Editing an antibody against IscX

One glutamate stands out on the FeS assembly protein IscX. It sits on a helix in an acidic patch, where both chains of our starting antibody Fv reach for it. None of these antibodies has been made or assayed, so every structure and outcome is a computed prediction.

Target sequence: MNHFEPPIKWSDHEDIAMALYEKFGDDFSEAKIYRIRFTELLEWVLSLPNFEGTREQSTEGHLEQIQAKWVYEWRDNQ

Starting antibody: VH: QVQLQESGPGLVKPSQTLSLTCSFSGFSLTTNLMKVGWIRQPSGKGLEWLAYITNKGIKRYNPSLKSRLTISKDTSKNQVSLKITSVTAADTAVYFCARQYSSIFDYWGQGTLVTVSS VL: DIQMTQSTSSLSASVGDRVTITCRASQRILGSLAWYQQKPGKAVKLLIYYASKLQSGVPSRFSGSGSGTDYTLTISSLQQEDFATYFCQQDLQRPYTFGQGTKLEIK

The two are predicted to dock like this:
């Protein structure tokens, strides 16, 4: 239950990455993150609690940025 | 309409703690996805990112300075503060605060000069 | 850390000139690049984000381009108010890092 969290949009790449790192934790390491198919990553972003973007608004550019920033978020927390 | 203003001590002696305050208007740090960050510029040198604090209170620091930095906020006063401990001459710089949306600094203060000198 | 290099520290130009300022990253940054304008005594101004997106209120004579490690800021017809220092910044990973700046001076 987290109805006080701000909404997240597709362009909020760093905030999305922070949310994904919080959800999957340290066990979802750099190697695993790089192996995610973009179709899977898309579904995980759409499923984030406060995400207000749509599937139609997604782009490979957004997903590339999110994946890279998630790796860096994981690295920063080791 | 969005405005940020830095305030600081002007002059600080080596080994002391530098305390800076960013006062802002035209937005609230309770607003969705807003962050406030600190950037500094030594005389005649490039910009160096120091830290940010998010609307949720999450803090991120430049790793090269992390052990000496503390960022905090007072949301009711629209203020963000930065402390730098154990200052040296290398900390002499103009200090800027800036509104950050995601990772981009879209509005900056005019900066405040801090000189570290005996 | 990702190093950002602006190989030209100073550039002289005349009003009306087309000016290009370059920025190189030490690794690929996926278009995660912003351009800023700094004038003495004034707040720093964001011009371009995501390498090519124009910030609201910025004149259309400013444009950004690039990919991979190489990025450019272009001013299509230089105006008197454009004499300033220009910085690039990568926003892919923390710490965010800036180029050392390119000072654009009146010829």
């Amino acid at each position: 239950m987290n109805h006080f969290e701000p909404p997240i949009k597709w362009s909020d790449h760093e905030d999305i990455a922070m949310a994904l790192y919080e959800k999957f934790g340290d066990d979802f390491s750099e190697a695993k993150i790089y192996r995610i198919r973009f179709t899977e990553l898309l579904e995980w972003v759409l499923s984030l609690p406060n995400f207000e973007g749509t599937r139609e608004q997604s782009t490979e550019g957004h997903l590339e940025q999110i994946q890279a920033k998630w790796v860096y978020e994981w690295r920063d927390n080791q | 309409q969005v405005q940020l203003q830095e305030s600081g001590p002007g002059l600080v002696k080596p080994s002391q703690t530098l305390s800076l305050t960013c006062s802002f208007s035209g937005f609230s740090l309770t607003t969705n996805l807003m962050k406030v960050g600190w950037i500094r510029q030594p005389s005649g040198k490039g910009l160096e990112w120091l830290a940010y604090i998010t609307n949720k209170g999450i803090k991120r620091y430049n790793p090269s300075l992390k052990s000496r930095l503390t960022i905090s906020k007072d949301t009711s006063k629209n203020q963000v503060s930065l402390k730098i401990t154990s200052v040296t001459a290398a900390d002499t710089a103009v200090y800027f605060c800036a509104r950050q949306y995601s990772s981009i600094f879209d509005y900056w203060g005019q900066g405040t000069l801090v000189t570290v000198s005996s | 850390d990702i190093q950002m290099t602006q190989s030209t520290s100073s550039l002289s130009a005349s009003v009306g000139d087309r000016v290009t300022i370059t920025c190189r990253a030490s690794q690929r940054i996926l278009g995660s690049l912003a351009w800023y304008q700094q004038k003495p005594g004034k707040a720093v101004k964001l011009l371009i984000y995501y390498a090519s997106k124009l910030q609201s209120g910025v004149p259309s004579r400013f444009s950004g381009s690039g990919s991979g490690t190489d990025y450019t800021l272009t001013i299509s017809s230089l105006q008197q108010e454009d004499f300033a220092t220009y910085f690039c910044q990568q926003d892919l990973q923390r710490p965010y890092t800036f180029g050392q700046g390119t000072k654009l001076e009146i010829k």

Numbering runs sequentially along each chain. Antibody residues are marked heavy or light, and unmarked residues belong to the target. Our glutamate is E14, which begins with a salt bridge to light R94 and hydrogen bonds to heavy Y52 and light Y96. Each mutant is compared with the parent, meaning the best design so far.

1. Q: Is predicted binding worse or better with heavy N32W and heavy R60K? A: Better, and this mutant becomes the parent. In CDR-H1, the asparagine rests against P6, whereas the tryptophan spreads over I8, A19 and P49 and hydrogen-bonds to E22. In CDR-H2, heavy position 60 trades a salt bridge with E73 for one with D76 and a hydrogen bond to N77. Covering nonpolar surface with a large ring plausibly helps, but we cannot credit either edit alone.

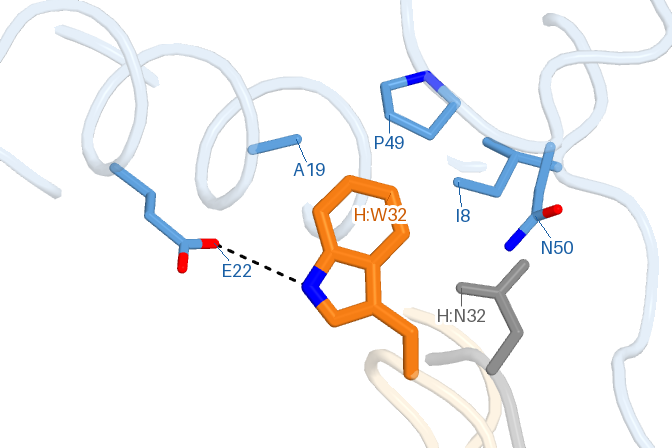
Heavy N32W, with the old side chain gray, the new one orange, and target I8, A19, E22 and P49 blue. In every panel, a dashed line is a polar contact in that particular model; the text goes by what most predictions agree on, which may be fewer bonds.

2. Q: Heavy L33S with heavy K56V would impair recognition of the target. True? A: Not true; predicted recognition stays about steady, and we keep the parent. Heavy position 33, in CDR-H1, exchanges contact with D15 for a hydrogen bond to D12. Heavy position 56, in CDR-H2, loses its salt bridge with E22 and finds no lasting partner. A polar gain may be offsetting a polar loss.

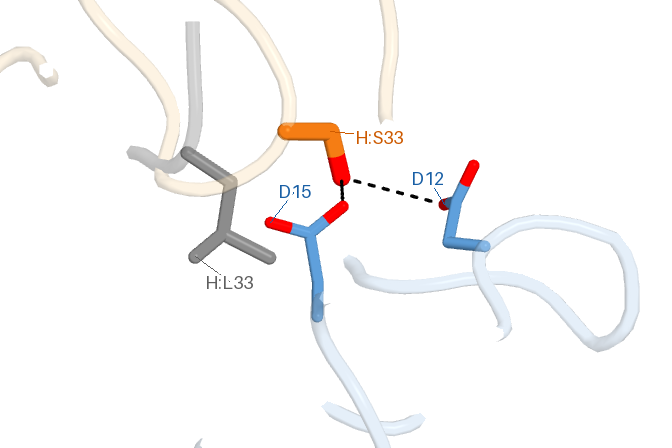
Heavy L33S beside target D12 and D15.

3. Q: Is heavy W32R an upgrade over the parent for binding? A: Yes, it's a predicted upgrade, and we carry it forward. The arginine gives up the tryptophan's contacts with A19, P49 and E22 and lies along E5, P6, I8 and N50. Its backbone hydrogen-bonds to E5, and it also bonds to the backbone of P6. A long, flexible side chain with a polar tip seems to suit this loop near the target's N-terminus.

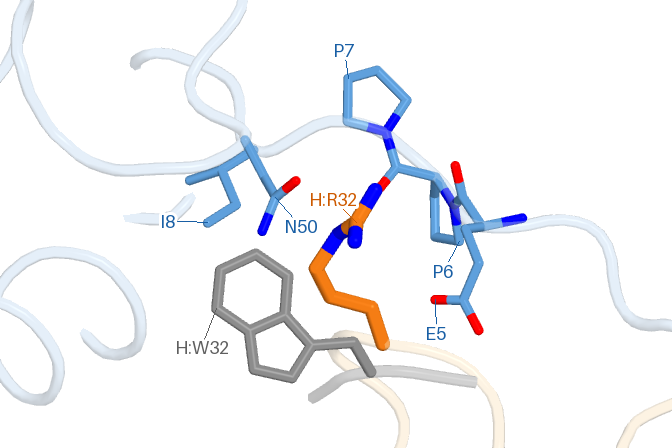
Heavy W32R among target E5, P6, I8 and N50.

4. Q: Is predicted binding worse or better with heavy I58R? A: Far worse, so the parent stays. The isoleucine in CDR-H2 lies against M18, a natural nonpolar pairing. The mutant cannot be placed reliably on the target, leaving us no new contacts to read. Perhaps a long, charged side chain does not fit beside the methionine, however acidic the surroundings.

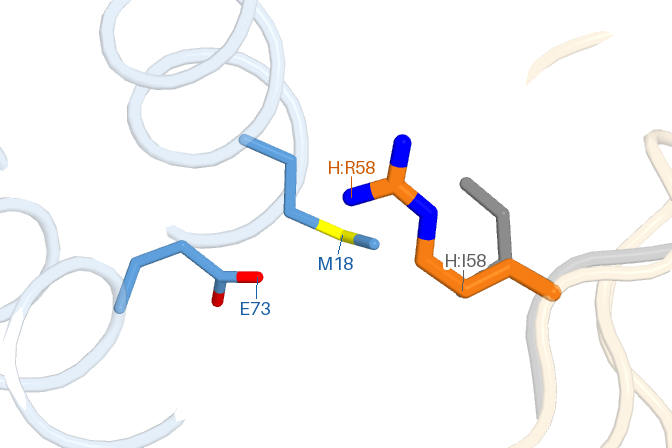
Heavy I58R overlaid on the parent's pose, near target M18 and E73.

5. Q: Light L92Y would impair recognition. True? A: True, recognition is predicted to suffer, and we drop the edit. The leucine in CDR-L3 leans on K69. The tyrosine leans on Q65 instead and holds K69 through a backbone hydrogen bond. Nearby, light D91 loses its salt bridge with K69, and light Y50 loses contact with Q65. The larger ring may be unsettling its neighbours along this helix.

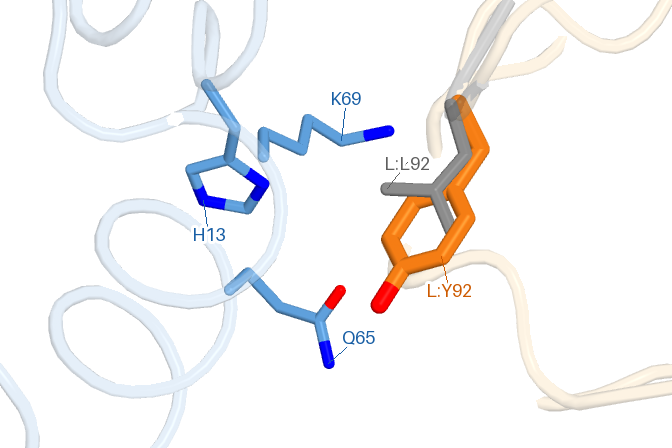
Light L92Y with target H13, Q65 and K69.

6. Q: Is light Q93R an upgrade over the parent? A: Yes, it's a computed upgrade, and it joins the parent. Both glutamine and arginine at this CDR-L3 position lie against Y72. The arginine also comes close to the like charge of R75, and light D91 loses its bridge to K69, so the contacts do not explain the gain. General attraction to an acidic target is one possibility.

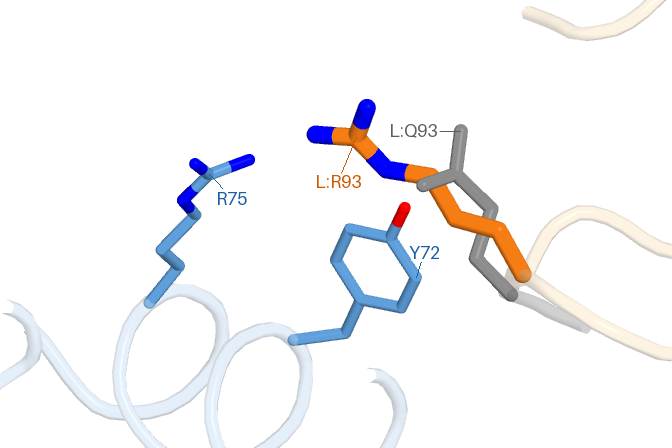
Light Q93R beside target Y72 and R75.

7. Q: On this new parent, is predicted binding worse or better with heavy I58R? A: Far worse again, and it is discarded. Once more an isoleucine touching M18 is replaced, and no dependable complex emerges. The repeat suggests a local problem with arginine that the light-chain edit does nothing to relieve.

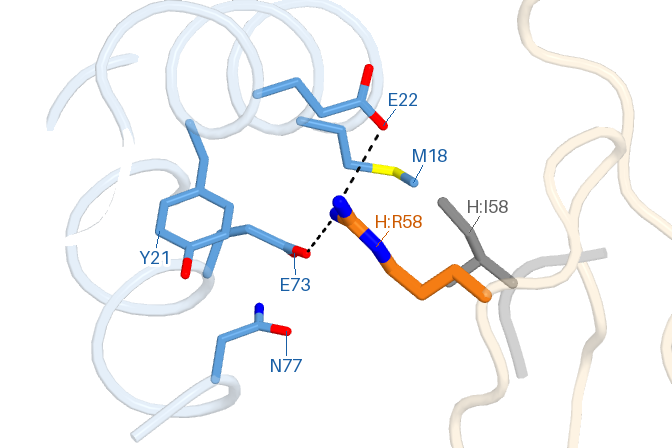
Heavy I58R with target M18, Y21, E22, E73 and N77.

8. Q: Heavy R32W, heavy K60R and heavy Y101I together would impair recognition. True? A: Not true; recognition is expected to improve, and all three go forward. The tryptophan gives up the arginine's hold on E5, P6 and N50 to cover I8, A19 and P49 and bond to E22. Heavy R60 keeps the lysine's bridge to E73 but not to D76. In CDR-H3, the isoleucine loses the tyrosine's hydrogen bond to K9 and only grazes P6, D12 and D15. Meanwhile heavy S28, heavy T31 and heavy M34 settle against H3, E5 and P6, respectively. Since arginine beats tryptophan as a lone edit in mutant 3, this gain probably depends on the accompanying edits.

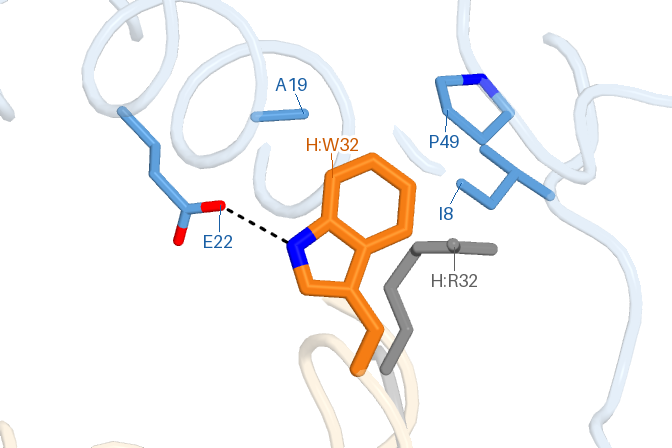
Heavy R32W among target I8, A19, E22 and P49.

9. Q: Are heavy F27L, heavy T31P and heavy S103R an upgrade over the parent? A: No, they are a large predicted downgrade, and none is kept. In the parent's CDR-H1, heavy F27 brushes H3 and heavy T31 meets E5, while heavy S103 in CDR-H3 sits against E14. The mutant's placement is too uncertain to interpret. Proline could distort its loop, or arginine could crowd E14, but the edits are not separated here.

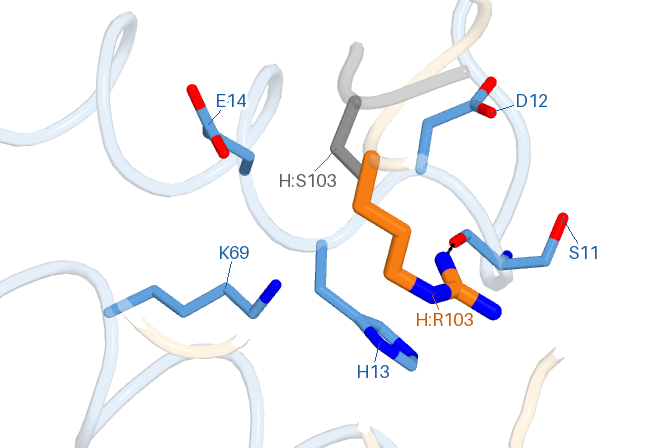
Heavy S103R near target S11, D12, H13, E14 and K69.

10. Q: Is predicted binding worse or better with heavy W32R, heavy I101Y and light K53S? A: Worse, and the parent stands. The arginine leaves A19, P49 and E22 for the E5 to I8 loop, and the tyrosine regains its bond to K9. Light position 53, in CDR-L2, has no stable partner either way. The CDR-H1 contacts that heavy S28, heavy T31 and heavy M34 gain in mutant 8 disappear. This hints that heavy W32 and heavy I101 work well together, though the light-chain charge may also matter.

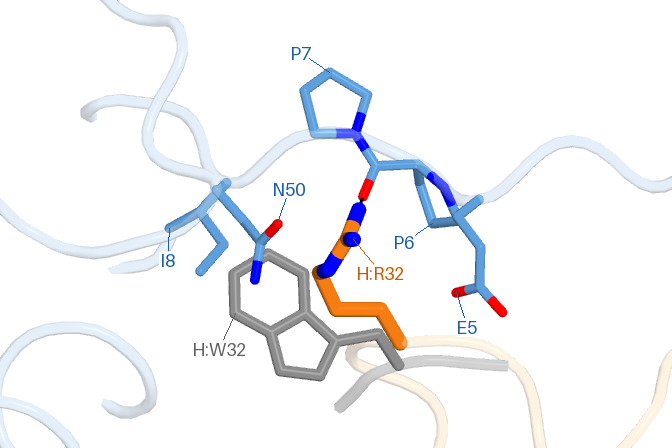
Heavy W32R alongside target E5, P6, I8 and N50.

11. Q: Heavy S28V with heavy Y52W would impair recognition. True? A: True, modelled recognition is badly impaired, and we keep neither. The valine loses the serine's contact with H3. In CDR-H2, the tryptophan lies against M18 and forfeits the tyrosine's hydrogen bond to E14. Heavy W32 also loses E22 and P49. The bulkier ring may shift the heavy chain's seating, although either edit could contribute.

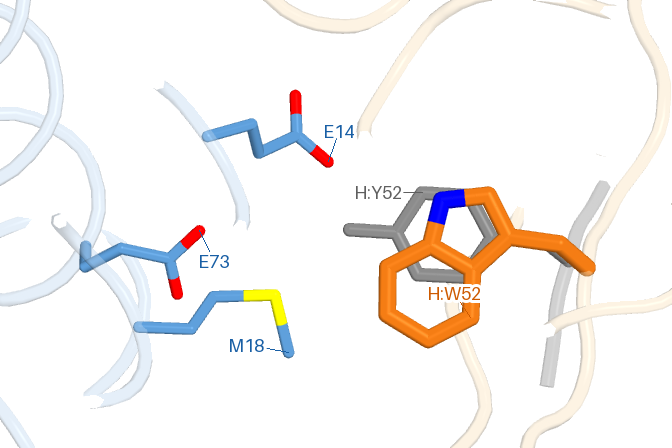
Heavy Y52W with target E14, M18 and E73.

12. Q: Is light R94Y an upgrade over the parent? A: No, it's a predicted downgrade, so the arginine stays. From CDR-L3, it forms salt bridges with E14, E73 and D76, while the tyrosine only skims E14. Light R93 and light Y96 also lose their close fit with Y72 and E14, respectively. We can reasonably infer that these clustered carboxylates favor a positive partner over a neutral ring.

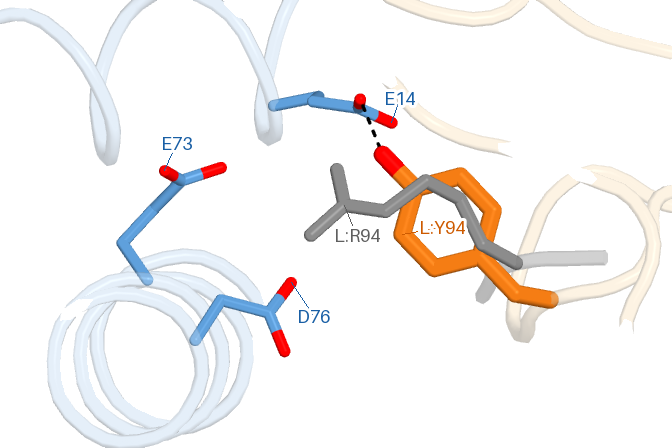
Light R94Y facing target E14, E73 and D76.

13. Q: Is predicted binding worse or better with light Y50N? A: Neither; it is essentially unchanged, and so is the parent. The tyrosine in CDR-L2 covers S11, H13 and H62, whereas the smaller asparagine hydrogen-bonds to Q65. Apparently either arrangement serves. Notice that heavy Y52 loses its bond to E14 here too, so that loss alone is unlikely to explain mutant 11.

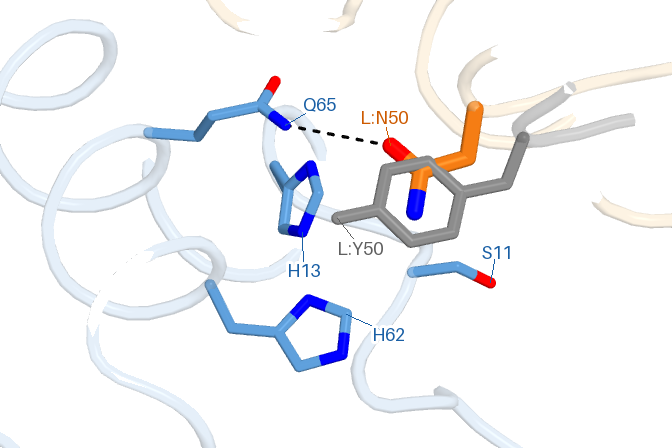
Light Y50N among target S11, H13, H62 and Q65.

14. Q: Heavy L33T, heavy K56V and heavy S102K would impair recognition. True? A: True, and severely so in the prediction; all are dropped. In the parent, heavy L33 touches D15 and A19, and heavy K56 pairs with E22. Heavy S102, in CDR-H3, nestles against D12 and D15 and hydrogen-bonds to the backbone of E14 and D15. The mutant has no trustworthy bound structure. Lysine may be too long for the serine's niche, but the other edits remain suspects.

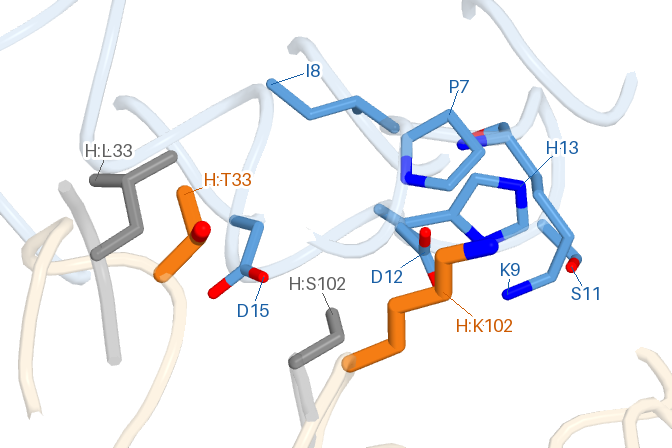
Heavy S102K and heavy L33T overlaid on the parent's pose, near target I8, K9, D12 and D15.

15. Q: Are heavy S28G, light L92V and light R94E an upgrade? A: No, they are a steep computed downgrade, and the parent remains. The original residues supply contact with H3, a backbone hydrogen bond to K69, and the bridges to E14, E73 and D76, respectively. We cannot tell how the mutant would sit. A glutamate facing that acidic cluster should be repelled, which is the likeliest explanation, though it is not isolated.

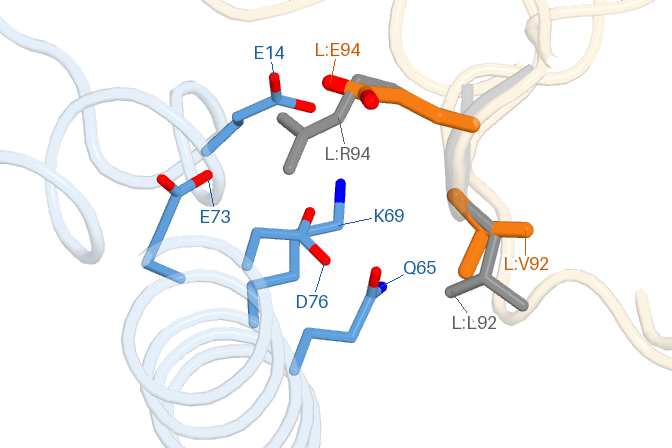
Light R94E and light L92V overlaid on the parent's pose, with target E14, Q65, K69, E73 and D76.

16. Q: Is predicted binding worse or better with heavy K56V alone? A: Worse, so we keep the lysine. It lies along E22 and forms a salt bridge there, while the short, uncharged valine makes no lasting contact. Heavy S28 also loses H3, and heavy W32 loses P49. The charge pair appears useful; in mutant 2, heavy L33S or the different parent may mask its loss.

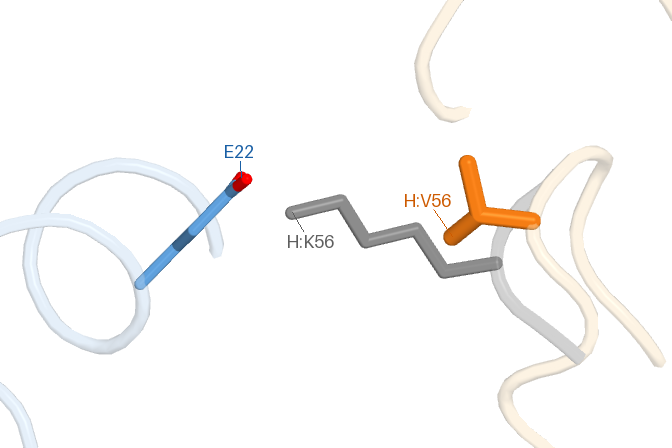
Heavy K56V beside target E22.

17. Q: Heavy S28N, heavy T31Y and heavy I101R would impair recognition. True? A: Not true; predicted recognition holds about level, and the parent is retained. The asparagine lets go of H3, and the tyrosine meets E5 as the threonine does. Where isoleucine makes only glancing contact, arginine bridges to D12 but approaches the positive K9. Heavy W32 loses I8 and E22, and heavy Y52 loses its bond to E14. Gains and losses may roughly cancel.

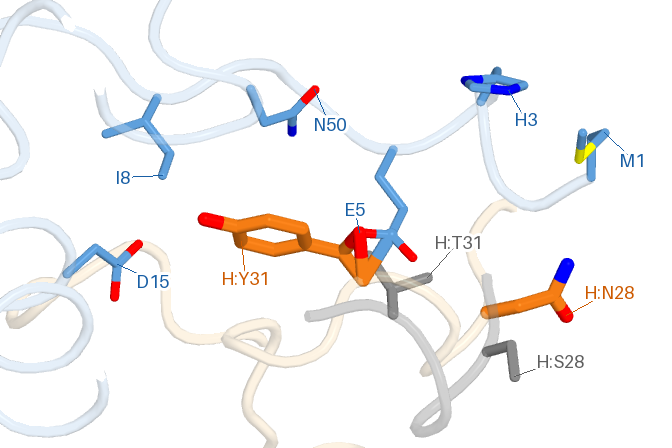
Heavy T31Y and heavy S28N near target M1, H3, E5 and I8.

18. Q: Are heavy F27L, light L30I and light R94S an upgrade over the parent? A: No, they are a major predicted downgrade, and none goes forward. In the parent, heavy F27 grazes H3, light L30 in CDR-L1 touches Q65 and bonds to it through its backbone, and light R94 holds the acidic cluster. No convincing complex is found for the mutant. Serine cannot replace those salt bridges, which fits the other results at light position 94, but its companions may add to the damage.

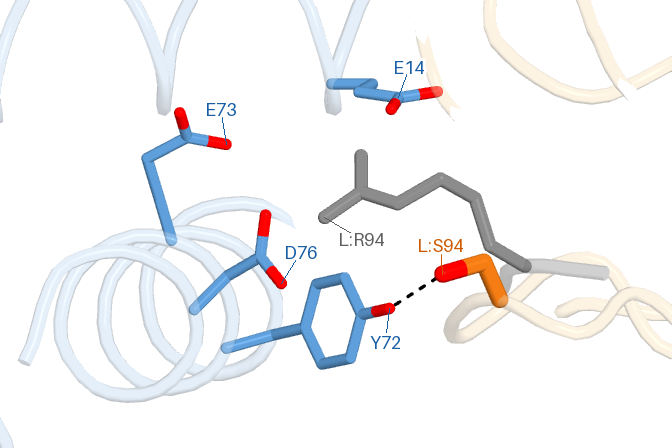
Light R94S with target E14, Y72, E73 and D76.

The best design overall is mutant 8: VH: QVQLQESGPGLVKPSQTLSLTCSFSGFSLTTWLMKVGWIRQPSGKGLEWLAYITNKGIKRYNPSLKSRLTISKDTSKNQVSLKITSVTAADTAVYFCARQISSIFDYWGQGTLVTVSS VL: DIQMTQSTSSLSASVGDRVTITCRASQRILGSLAWYQQKPGKAVKLLIYYASKLQSGVPSRFSGSGSGTDYTLTISSLQQEDFATYFCQQDLRRPYTFGQGTKLEIK

It differs from the start by heavy N32W, heavy Y101I and light Q93R, with heavy position 60 back at arginine. It is predicted to bind far better than the starting antibody, and its interface is modelled with confidence.

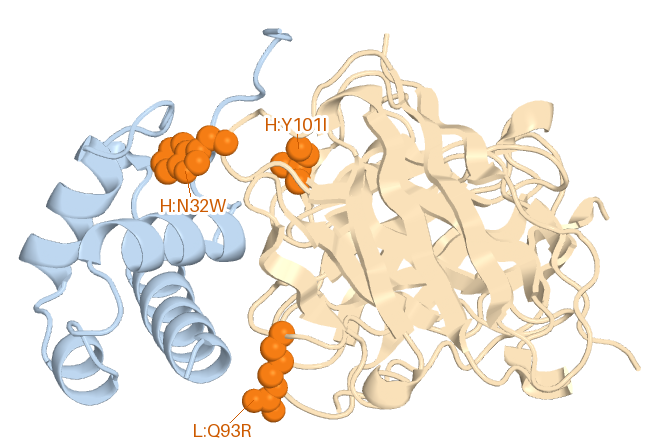
The final complex, with the target pale blue, the antibody pale orange, and side chains that differ from the start as orange spheres.

So what does IscX want from a binder? The predictions favor positive charges placed where they can reach its carboxylates: light R94 against E14, E73 and D76, and heavy K56 against E22. Lone edits support both. Heavy K35 pairs with D15 but is never varied, and heavy position 60 finds an acidic partner as either lysine or arginine. Arginine is also preferred to glutamine at light position 93, beside Y72.

At heavy position 32, the predictions favor a large side chain, either arginine along the N-terminal loop or, in the best design, tryptophan over I8, A19 and P49 in company with heavy I101. Around E14 and D15, that design keeps small polar residues at heavy S102 and heavy S103, and hydrogen-bonding rings at heavy Y52 and light Y96. Light position 50 accepts tyrosine or asparagine.

The predictions argue against arginine at heavy position 58, tyrosine at light position 92, and removing the charge of light R94 or heavy K56. Extra bulk at heavy positions 52, 102 and 103 also looks risky, though that evidence comes only from combined edits. Even on this acidic target, a positive side chain seems to help only where it fits.